The target is an RsbU phosphoserine phosphatase N-terminal domain-containing protein from Actinomycetes.

Target sequence: MSPLERLARDYRMALLSYLPRREEAALNRGYELGRSAVIEQVGLLELARVHHDVFLAVLEETQADDVLPVAAAASEFLMEVLATFDMTQRSLHESRPAARGPRPGGGVTASRSRAEHAGRTRARRD

Starting antibody Fv, numbered sequentially along each chain: VH: QVQLVQSGAEVKKPGASVKVSCKAFGYTFTSYPLHWVRQAPGQGLEWVGWIKFNSGNTRYAQKFQGRVTMTRDTSISTAYMELSRLRSDDTAVYYCARLPIVLGRGRESWGQGTMVTVSS VL: DIQMTQSPSSVSASVGDRVTIACQASQYIELLVNWYQQRPGKAPQLLIYAARDLASGVPSRFSGSGSGTDFTLTINSLQPEDFATYYCQQIFEYPHTFGGGTKLEIK

The two are predicted to dock like this:
């Protein structure tokens, strides 16, 4: 299973687990997906494609009366994934020291985009 | 509230085909995945597949791929499952159902079941 | 395919007892299990959605727990109407396989 296929499978599992109860544990997995995408060098457009494909597949299984609440929850989930992606990306960029020489850095993996920061407090935002 | 009413019992010989119908009442059927689940006498439940009513898209369990065809007629709110090249181990009650795979736990519905008996 | 293994296959219990039924998935599926009750001669009915959420109209004596691969249905203070067969179903990926069932009989 390729890294992108694994990301898509994990994305689907986390999203489906989030939808019924919108619990912090499932959002924490969403944050880990954003961080993992950066670490595995999955680009923003590839991550957006994963969400797009997973979301459409979920909608194909969704009862008509549930489409709007599912879409709203999926949008919230995506925002948390992207927030972690953005935080991890910025943290990695800021950690690239000039003293490392000509080899650009994958040497400092930023963990400051921690699921703890994004996952615990943001699920209930206005 | 959705009600699912299925066609009556069928007796078939090995090698034949059977087509079971499932009529939906309650106007929630059009974009709704409709599942088919079977149960052999004295046995457990087995997922056969689903059809999405509005698009006609289907998904079948690998075991039935090539022998099952699911269709629908949107004008009469009816879905169909056809199983070909019947064998004695296809003897079962066949249910159509609205199942809560993605939400919808309060709108789960089952048809009454259709007994299909395959005997020589 | 994800296999769902239920245990026990049958259990005898008395009205008022507490009964626990187990279901194990062959892969990690987080919370993605439904539980159904089937009375003899009837279609199944949903009891528990997504491991833990009671379906509409299900009495609070029913509860679901577990995550990952190990899931449990618990019935507190059994009532006469609870004697039936119970099935788990994984709802993560196709085919959405069912467990083999647990028959709950009156002692």
């Amino acid at each position: 299973m390729s890294p992108l296929e694994r990301l898509a499978r994990d994305y689907r599992m986390a999203l489906l687990s989030y939808l019924p109860r919108r619990e912090e544990a499932a959002l924490n997995r969403g944050y880990e997906l954003g961080r993992s995408a950066v670490i595995e060098q999955v680009g923003l457009l590839e991550l957006a494609r994963v969400h797009h494909d997973v979301f459409l597949a979920v909608l194909e299984e969704t009862q008509a009366d549930d489409v709007l609440p599912v879409a709203a929850a999926a949008s919230e989930f995506l925002m948390e994934v992207l927030a972690t992606f953005d935080m991890t990306q910025r943290s990695l960029h800021e950690s690239r020291p000039a003293a490392r020489g000509p080899r650009p850095g994958g040497g400092v993996t930023a963990s400051r985009s921690r699921a703890e920061h994004a996952g615990r407090t943001r699920a209930r935002r206005d | 509230q959705v009600q699912l009413v299925q066609s009556g019992a069928e007796v078939k010989k090995p090698g034949a085909s059977v087509k079971v119908s499932c009529k939906a009442f309650g106007y929630t059927f059009t974009s709704y995945p409709l599942h088919w689940v079977r149960q052999a006498p004295g046995q457990g439940l087995e997922w056969v597949g689903w059809i999405k009513f509005n698009s006609g898209n289907t998904r079948y369990a690998q075991k039935f791929q090539g022998r099952v065809t699911m269709t629908r007629d949107t004008s009469i709110s009816t879905a169909y499952m056809e199983l070909s090249r019947l064998r004695s181990d296809d003897t079962a009650v066949y249910y159509c159902a609205r199942l809560p795979i993605v939400l919808g736990r309060g709108r789960e519905s089952w048809g009454q079941g259709t007994m299909v008996t395959v005997s020589s | 395919d994800i296999q769902m293994t239920q245990s026990p296959s049958s259990v005898s219990a008395s009205v008022g007892d507490r009964v626990t039924i187990a279901c194990q998935a062959s892969q990690y599926i987080e919370l993605l299990v439904n539980w159904y009750q089937q009375r003899p001669g009837k279609a199944p009915q949903l009891l528990i959605y997504a491991a833990r959420d009671l379906a509409s109209g299900v009495p609070s004596r029913f509860s679901g727990s577990g995550s990952g691969t190990d899931f449990t249905l618990t019935i507190n203070s059994l009532q006469p109407e609870d004697f039936a067969t119970y099935y788990c179903q994984q709802i993560f990926e196709y085919p959405h396989t069912f467990g083999g069932g647990t028959k709950l009989e009156i002692k």

All structures and binding changes here are computational predictions, not experimental observations.

## Variant 1

Heavy G104L is paired with light Y28V. Heavy G104 grazes target Q63 and D66, while light Y28 rests against target M13 and R29, hydrogen-bonding to the latter. The variant scores below the start, which remains the running best. The leucine finds no lasting partner, and the valine only brushes target M13. Losing the aromatic ring may contribute, though the replacements are not separated.

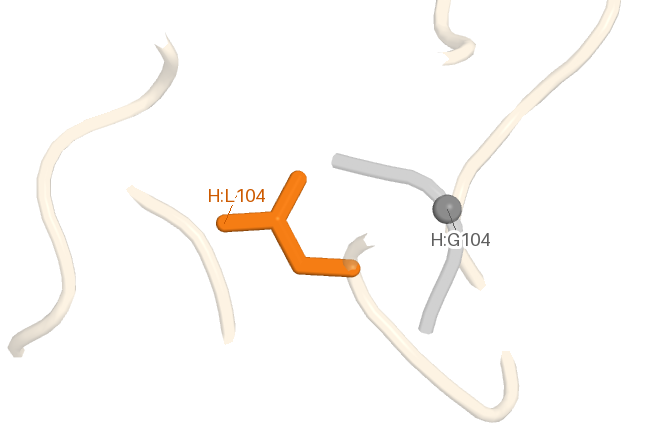
Heavy G104L, with the old binder laid onto the new pose: old residue gray, new orange, and no target residue (otherwise blue) near enough to draw. The close-ups each come from a single predicted structure, whose polar contacts are dashed; only those that persist from model to model count as bonds in the text.

## Variant 2

Heavy N57K replaces an asparagine that scarcely reaches target E60. The modelled interface improves, and this becomes the running best. The lysine forms a salt bridge with target E60, so added length and positive charge probably explain the gain.

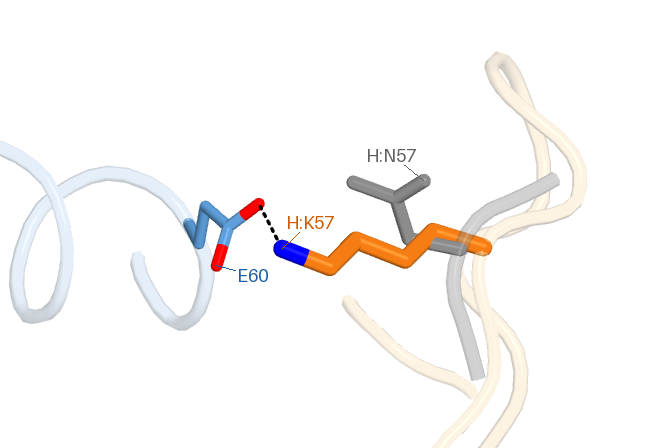
Heavy N57K beside target E60.

## Variant 3

Heavy R107S, light L31E and light F92W come together. Heavy R107 hydrogen-bonds to target Q63 and pairs with D66; light L31 skims target S17 and R21; light F92 lies against target R9, R12 and M13. The variant ranks far worse and is dropped. It cannot be placed reliably on the target, so contacts cannot identify the cause.

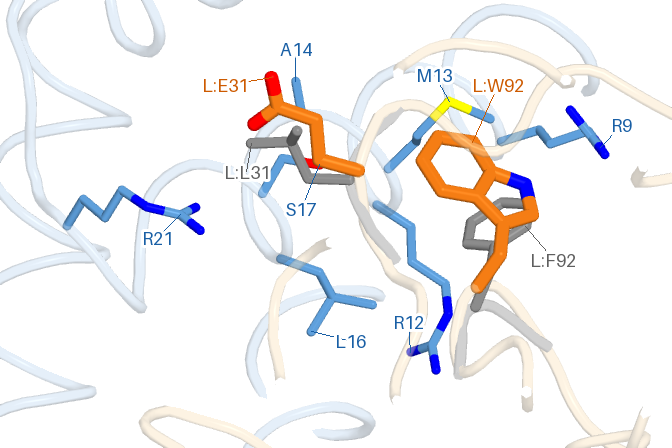
Light F92W and L31E, laid onto the earlier design's pose, near target R9, R12, M13, S17 and R21.

## Variant 4

The replacements are heavy I101F, light E30D and light D53S. Heavy I101 grazes target E61, light E30 meets target M13 and S17 and pairs with R29, and light D53 pairs with target R21. The variant outperforms the running best in silico, and all three carry forward. The phenylalanine contacts target L16 and E61, while heavy V102 shifts to target L16 and L19. The aspartate keeps the salt bridge and adds a hydrogen bond to target S17; the serine hydrogen-bonds to target R21. Better hydrophobic packing is one plausible contributor.

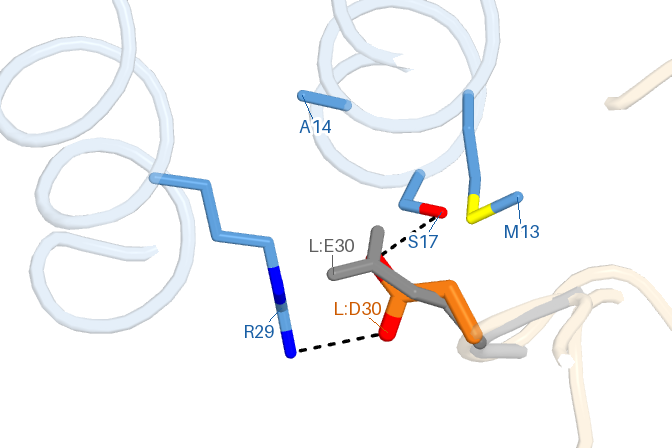
Light E30D with target M13, S17 and R29.

## Variant 5

Light Y49P accompanies light Y94W. Light Y49, in the framework, brushes target P20 and R21, and light Y94 hydrogen-bonds to target E61. The modelled interface deteriorates sharply, leaving the running best unchanged. The proline makes no lasting contact, and the tryptophan touches target E61 without the hydrogen bond. Either that loss or framework distortion by proline could be responsible.

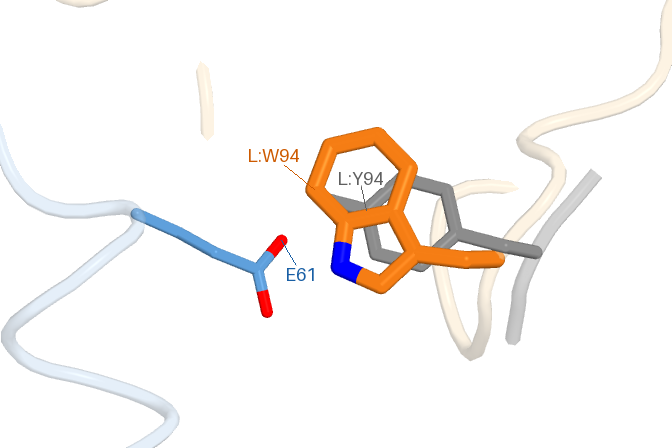
Light Y94W beside target E61.

## Variant 6

This variant combines heavy V102W, heavy R107T and light A50I. Heavy V102 touches target L16 and L19, heavy R107 meets target Q63 and pairs with D66, and light A50 sits against target P20. It scores far below the running best and is discarded. The tryptophan additionally reaches target V58 and E61, the threonine loses the salt bridge, and the isoleucine keeps alanine's contacts. Heavy F101 leaves target L16, so crowding may compound the lost charge.

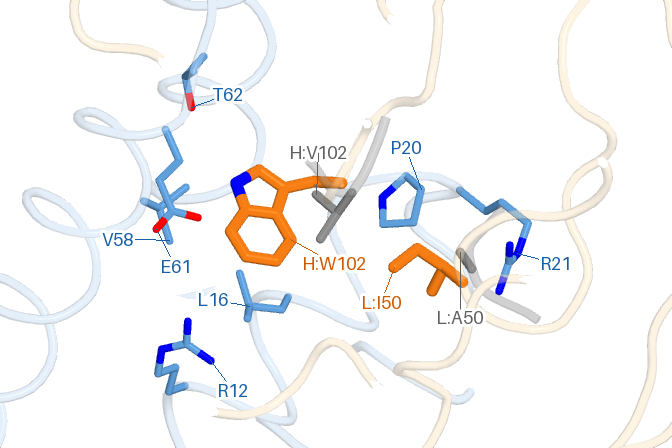
Heavy V102W and light A50I with target L16, P20, R21, V58 and E61.

## Variant 7

Heavy P33L joins light R52D. Heavy P33 touches target E61, while light R52 pairs with target E23 but sits near the like-charged target R21. The combination is predicted to be harmless but brings no gain, and is not kept. The leucine retains the contact and adds a backbone hydrogen bond to target Q63. The aspartate pairs with target R21, but the bridge to target E23 and the hydrogen bond from light S53 disappear, perhaps cancelling the gains.

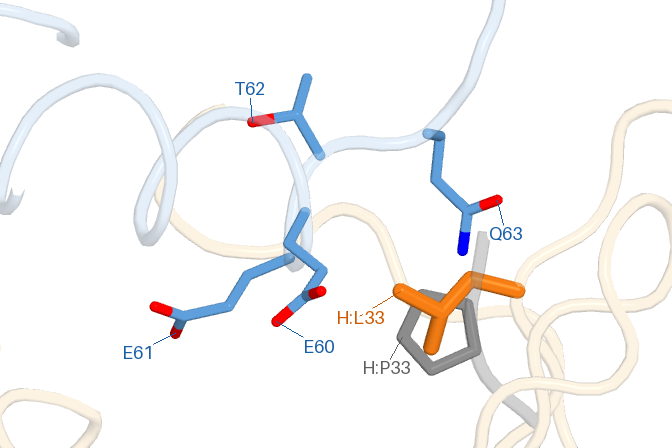
Heavy P33L with target E60, E61, T62 and Q63.

## Variant 8

Light F92S and Y94A remove two CDR-L3 rings, the first covering target R9, R12 and M13, the second hydrogen-bonding to target E61. The variant underperforms in silico and is set aside. The serine keeps only a backbone hydrogen bond to target R12, and the alanine falls out of contact. Small side chains probably leave this surface poorly covered.

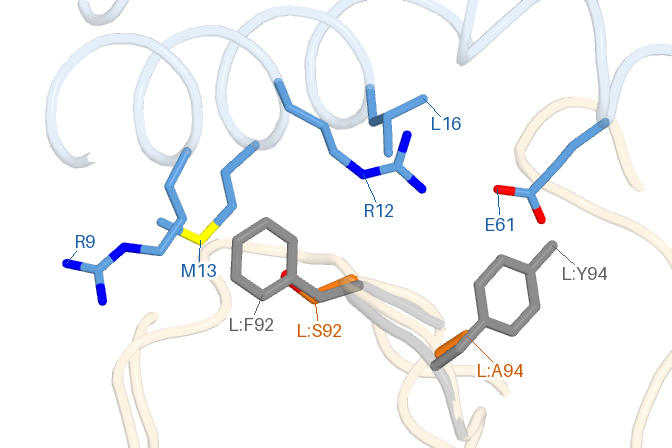
Light F92S and Y94A with target R9, R12, M13 and E61.

## Variant 9

Heavy F101N replaces the CDR-H3 ring lying against target L16 and E61. It is predicted to be harmful, so phenylalanine stays. Asparagine only skims target E61, T62, Q63 and D66, suggesting that nonpolar bulk reaching target L16 matters.

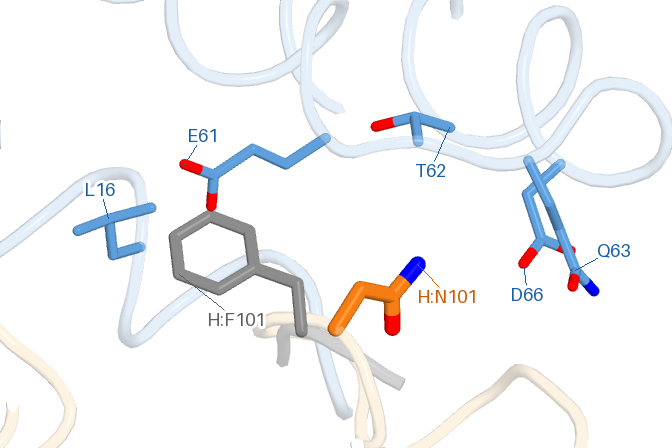
Heavy F101N with target L16, E61, T62, Q63 and D66.

## Variant 10

Light L31D changes a leucine in marginal contact with target S17 and R21. The variant ranks level with the running best and is not adopted. Aspartate hydrogen-bonds to target S17 and forms a salt bridge with R21. The cost of stripping water from these groups may offset the new bonds.

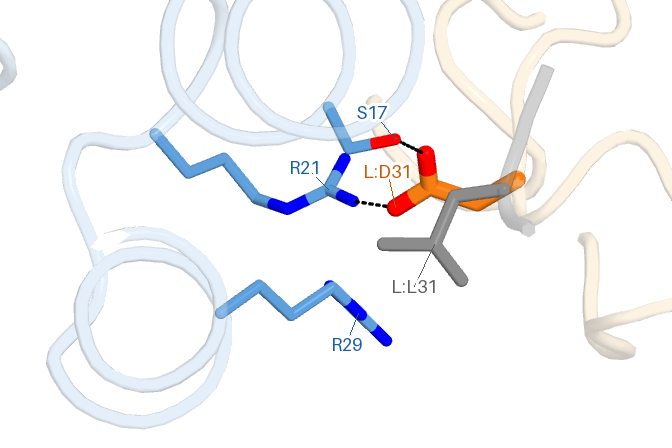
Light L31D with target S17, R21 and R29.

## Variant 11

Light D30S, R52S and H96R are combined. Light D30 engages target M13, S17 and R29, light R52 meets target R21 and E23, and light H96 grazes target E61. The variant ranks far worse, and the running best stands. Light S30 keeps only the hydrogen bond to target S17, and light S52 bonds to target R21. The new arginine pairs with target E61 but approaches target R12. Lost salt bridges and new repulsion may both contribute.

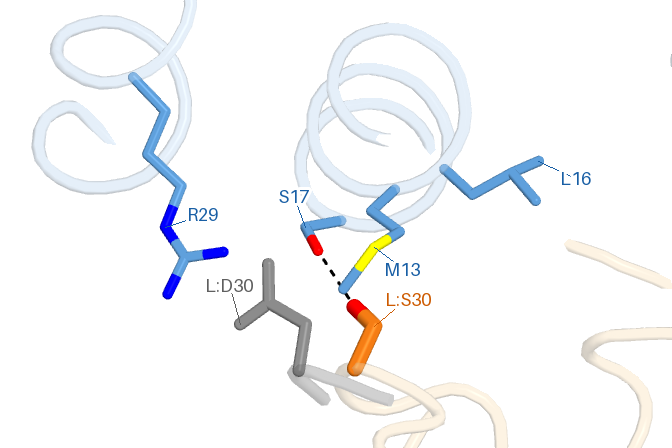
Light D30S with target M13, S17 and R29.

## Variant 12

Heavy L103Y comes with light D30T and S53I. Heavy L103 touches target L19 and D66, light D30 engages target M13, S17 and R29, and light S53 hydrogen-bonds to target R21. The set is predicted to be very harmful and is dropped. The tyrosine trades target L19 for P69 and V70, the threonine keeps only target M13, and the isoleucine touches target R21 without bonding. Light F92 also leaves target R9 and R12, suggesting a broadly poorer fit.

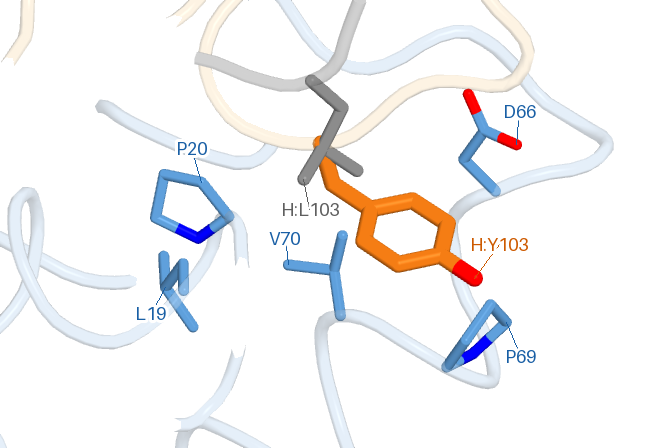
Heavy L103Y with target L19, D66, P69 and V70.

## Variant 13

The replacements are heavy T30V, heavy K57N and light F92V. Heavy T30 has no regular partner, heavy K57 pairs with target E60, and light F92 covers target R9, R12 and M13. The variant scores below the running best and is not kept. Heavy V30 stays unengaged, the asparagine offers a hydrogen bond instead of the salt bridge, and light V92 retains only its backbone bond to target R12. Both the lost charge and the lost ring plausibly count.

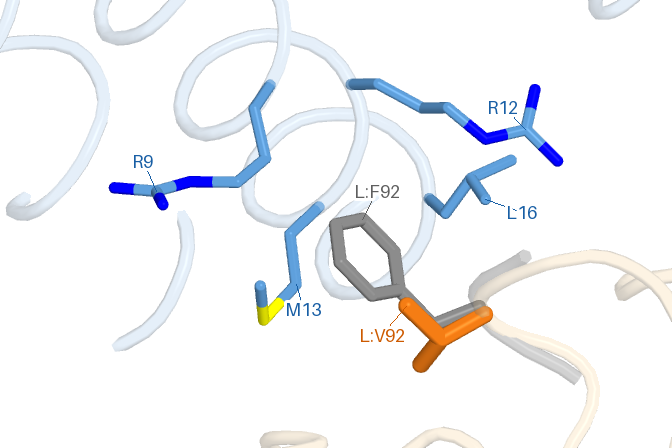
Light F92V with target R9, R12 and M13.

## Variant 14

Heavy F101H swaps the ring contacting target L16 and E61 for a smaller, more polar one. The modelled interface deteriorates, and phenylalanine remains. Histidine keeps target E61 but, like asparagine, loses target L16, again pointing to that hydrophobic contact.

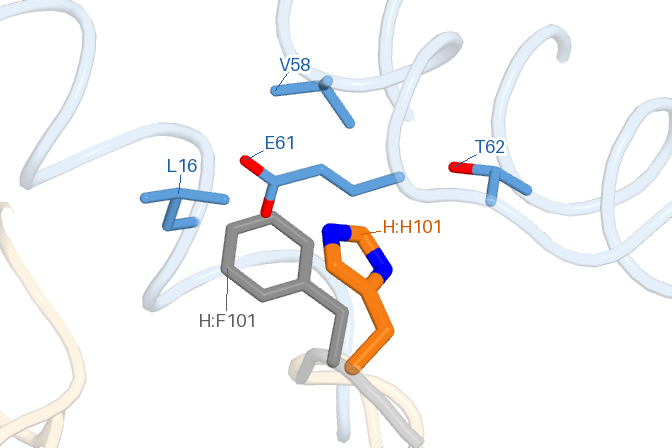
Heavy F101H with target L16, V58, E61 and T62.

## Variant 15

Heavy P33L is paired with heavy V102P. The old proline touches target E61, and the valine target L16 and L19. The variant ranks better and becomes the running best. Heavy P102 nestles against target L19, T62 and V70. As in variant 7, the backbones of heavy L33 and L99 hydrogen-bond to target Q63, and heavy R98 pairs with target D65. Proline may steady CDR-H3 in a favorable shape, but neither replacement is tested alone.

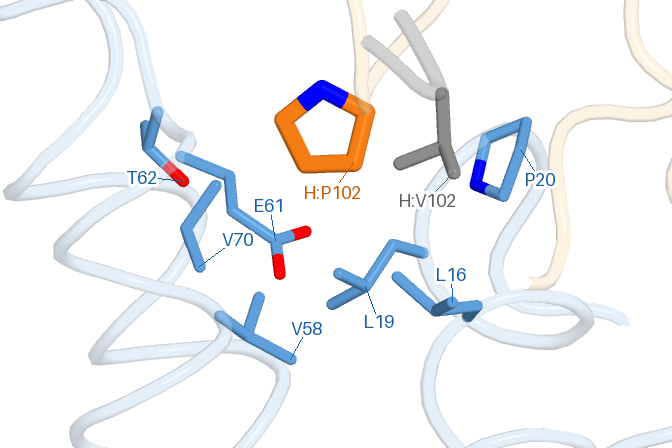
Heavy V102P with target L16, L19, T62 and V70.

## Variant 16

Heavy S31V accompanies light Y28W. Heavy S31 skims target Q63, A64 and D65; light Y28 touches target M13 and hydrogen-bonds to R29. The variant scores about the same, so the running best stands. The valine makes no lasting contact, and the tryptophan keeps target M13 without the hydrogen bond. Together with variant 1, this suggests that the ring matters more than the hydroxyl.

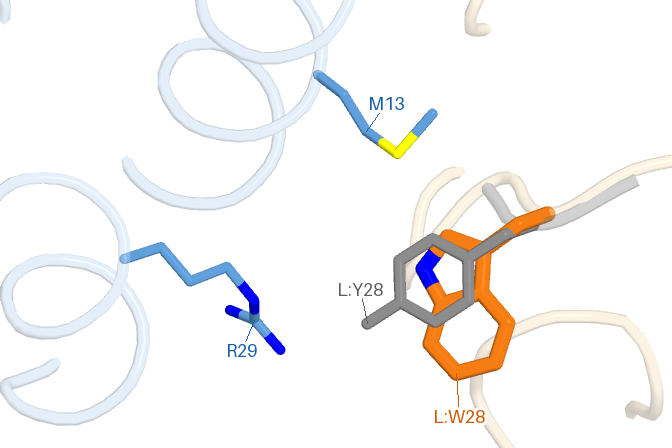
Light Y28W with target M13 and R29.

## Variant 17

Heavy Y32Q and L33S come with light I29W. Heavy Y32 grazes target Q63, heavy L33 engages target E61 and Q63, and light I29 brushes target M13. The variant underperforms heavily in silico and is discarded. The glutamine and tryptophan make fuller contact with target Q63 and M13, respectively, while the serine loses target E61. Heavy R105 and light Q27 lose hydrogen bonds to the target. These mixed changes do not clearly explain so large a drop.

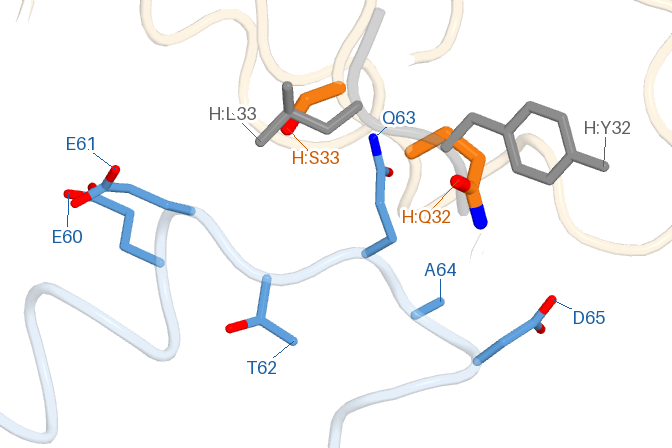
Heavy L33S and Y32Q with target E61, Q63 and D65.

## The resulting design

Variant 15 is the overall best, ranking far better than the start in the predictions. It carries heavy P33L, N57K, I101F and V102P, with light E30D and D53S.

Final sequence: VH: QVQLVQSGAEVKKPGASVKVSCKAFGYTFTSYLLHWVRQAPGQGLEWVGWIKFNSGKTRYAQKFQGRVTMTRDTSISTAYMELSRLRSDDTAVYYCARLPFPLGRGRESWGQGTMVTVSS VL: DIQMTQSPSSVSASVGDRVTIACQASQYIDLLVNWYQQRPGKAPQLLIYAARSLASGVPSRFSGSGSGTDFTLTINSLQPEDFATYYCQQIFEYPHTFGGGTKLEIK

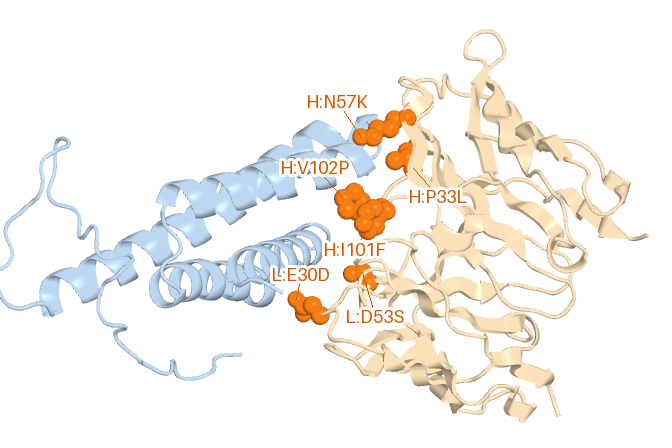
The final complex, with the target pale blue, the binder pale orange and side chains differing from the start as orange spheres.

## What the target asks of a binder

The predictions favor a nonpolar CDR-H3 tip: heavy F101 against target L16, and heavy P102 and L103 against target L19 and V70. They also favor a positive charge at heavy 57, facing target E60. Heavy F101 and K57 have the clearest support, from single replacements.

Evidence from combined replacements is less direct. It favors an acid at light 30 for target R29, arginine at heavy 107 near target D65 and D66, and leucine at heavy 33 beside target E61 and Q63. It also favors an aromatic at light 28 over target M13, phenylalanine at light 92 across target R9, R12 and M13, and tyrosine at light 94 against target E61.

The predictions argue against smaller polar residues at heavy 101, and against combinations that shrink these rings, remove those charges, enlarge heavy 102 or 103, or put proline at light 49. An extra salt bridge, as at light 31, does not by itself guarantee better predicted binding.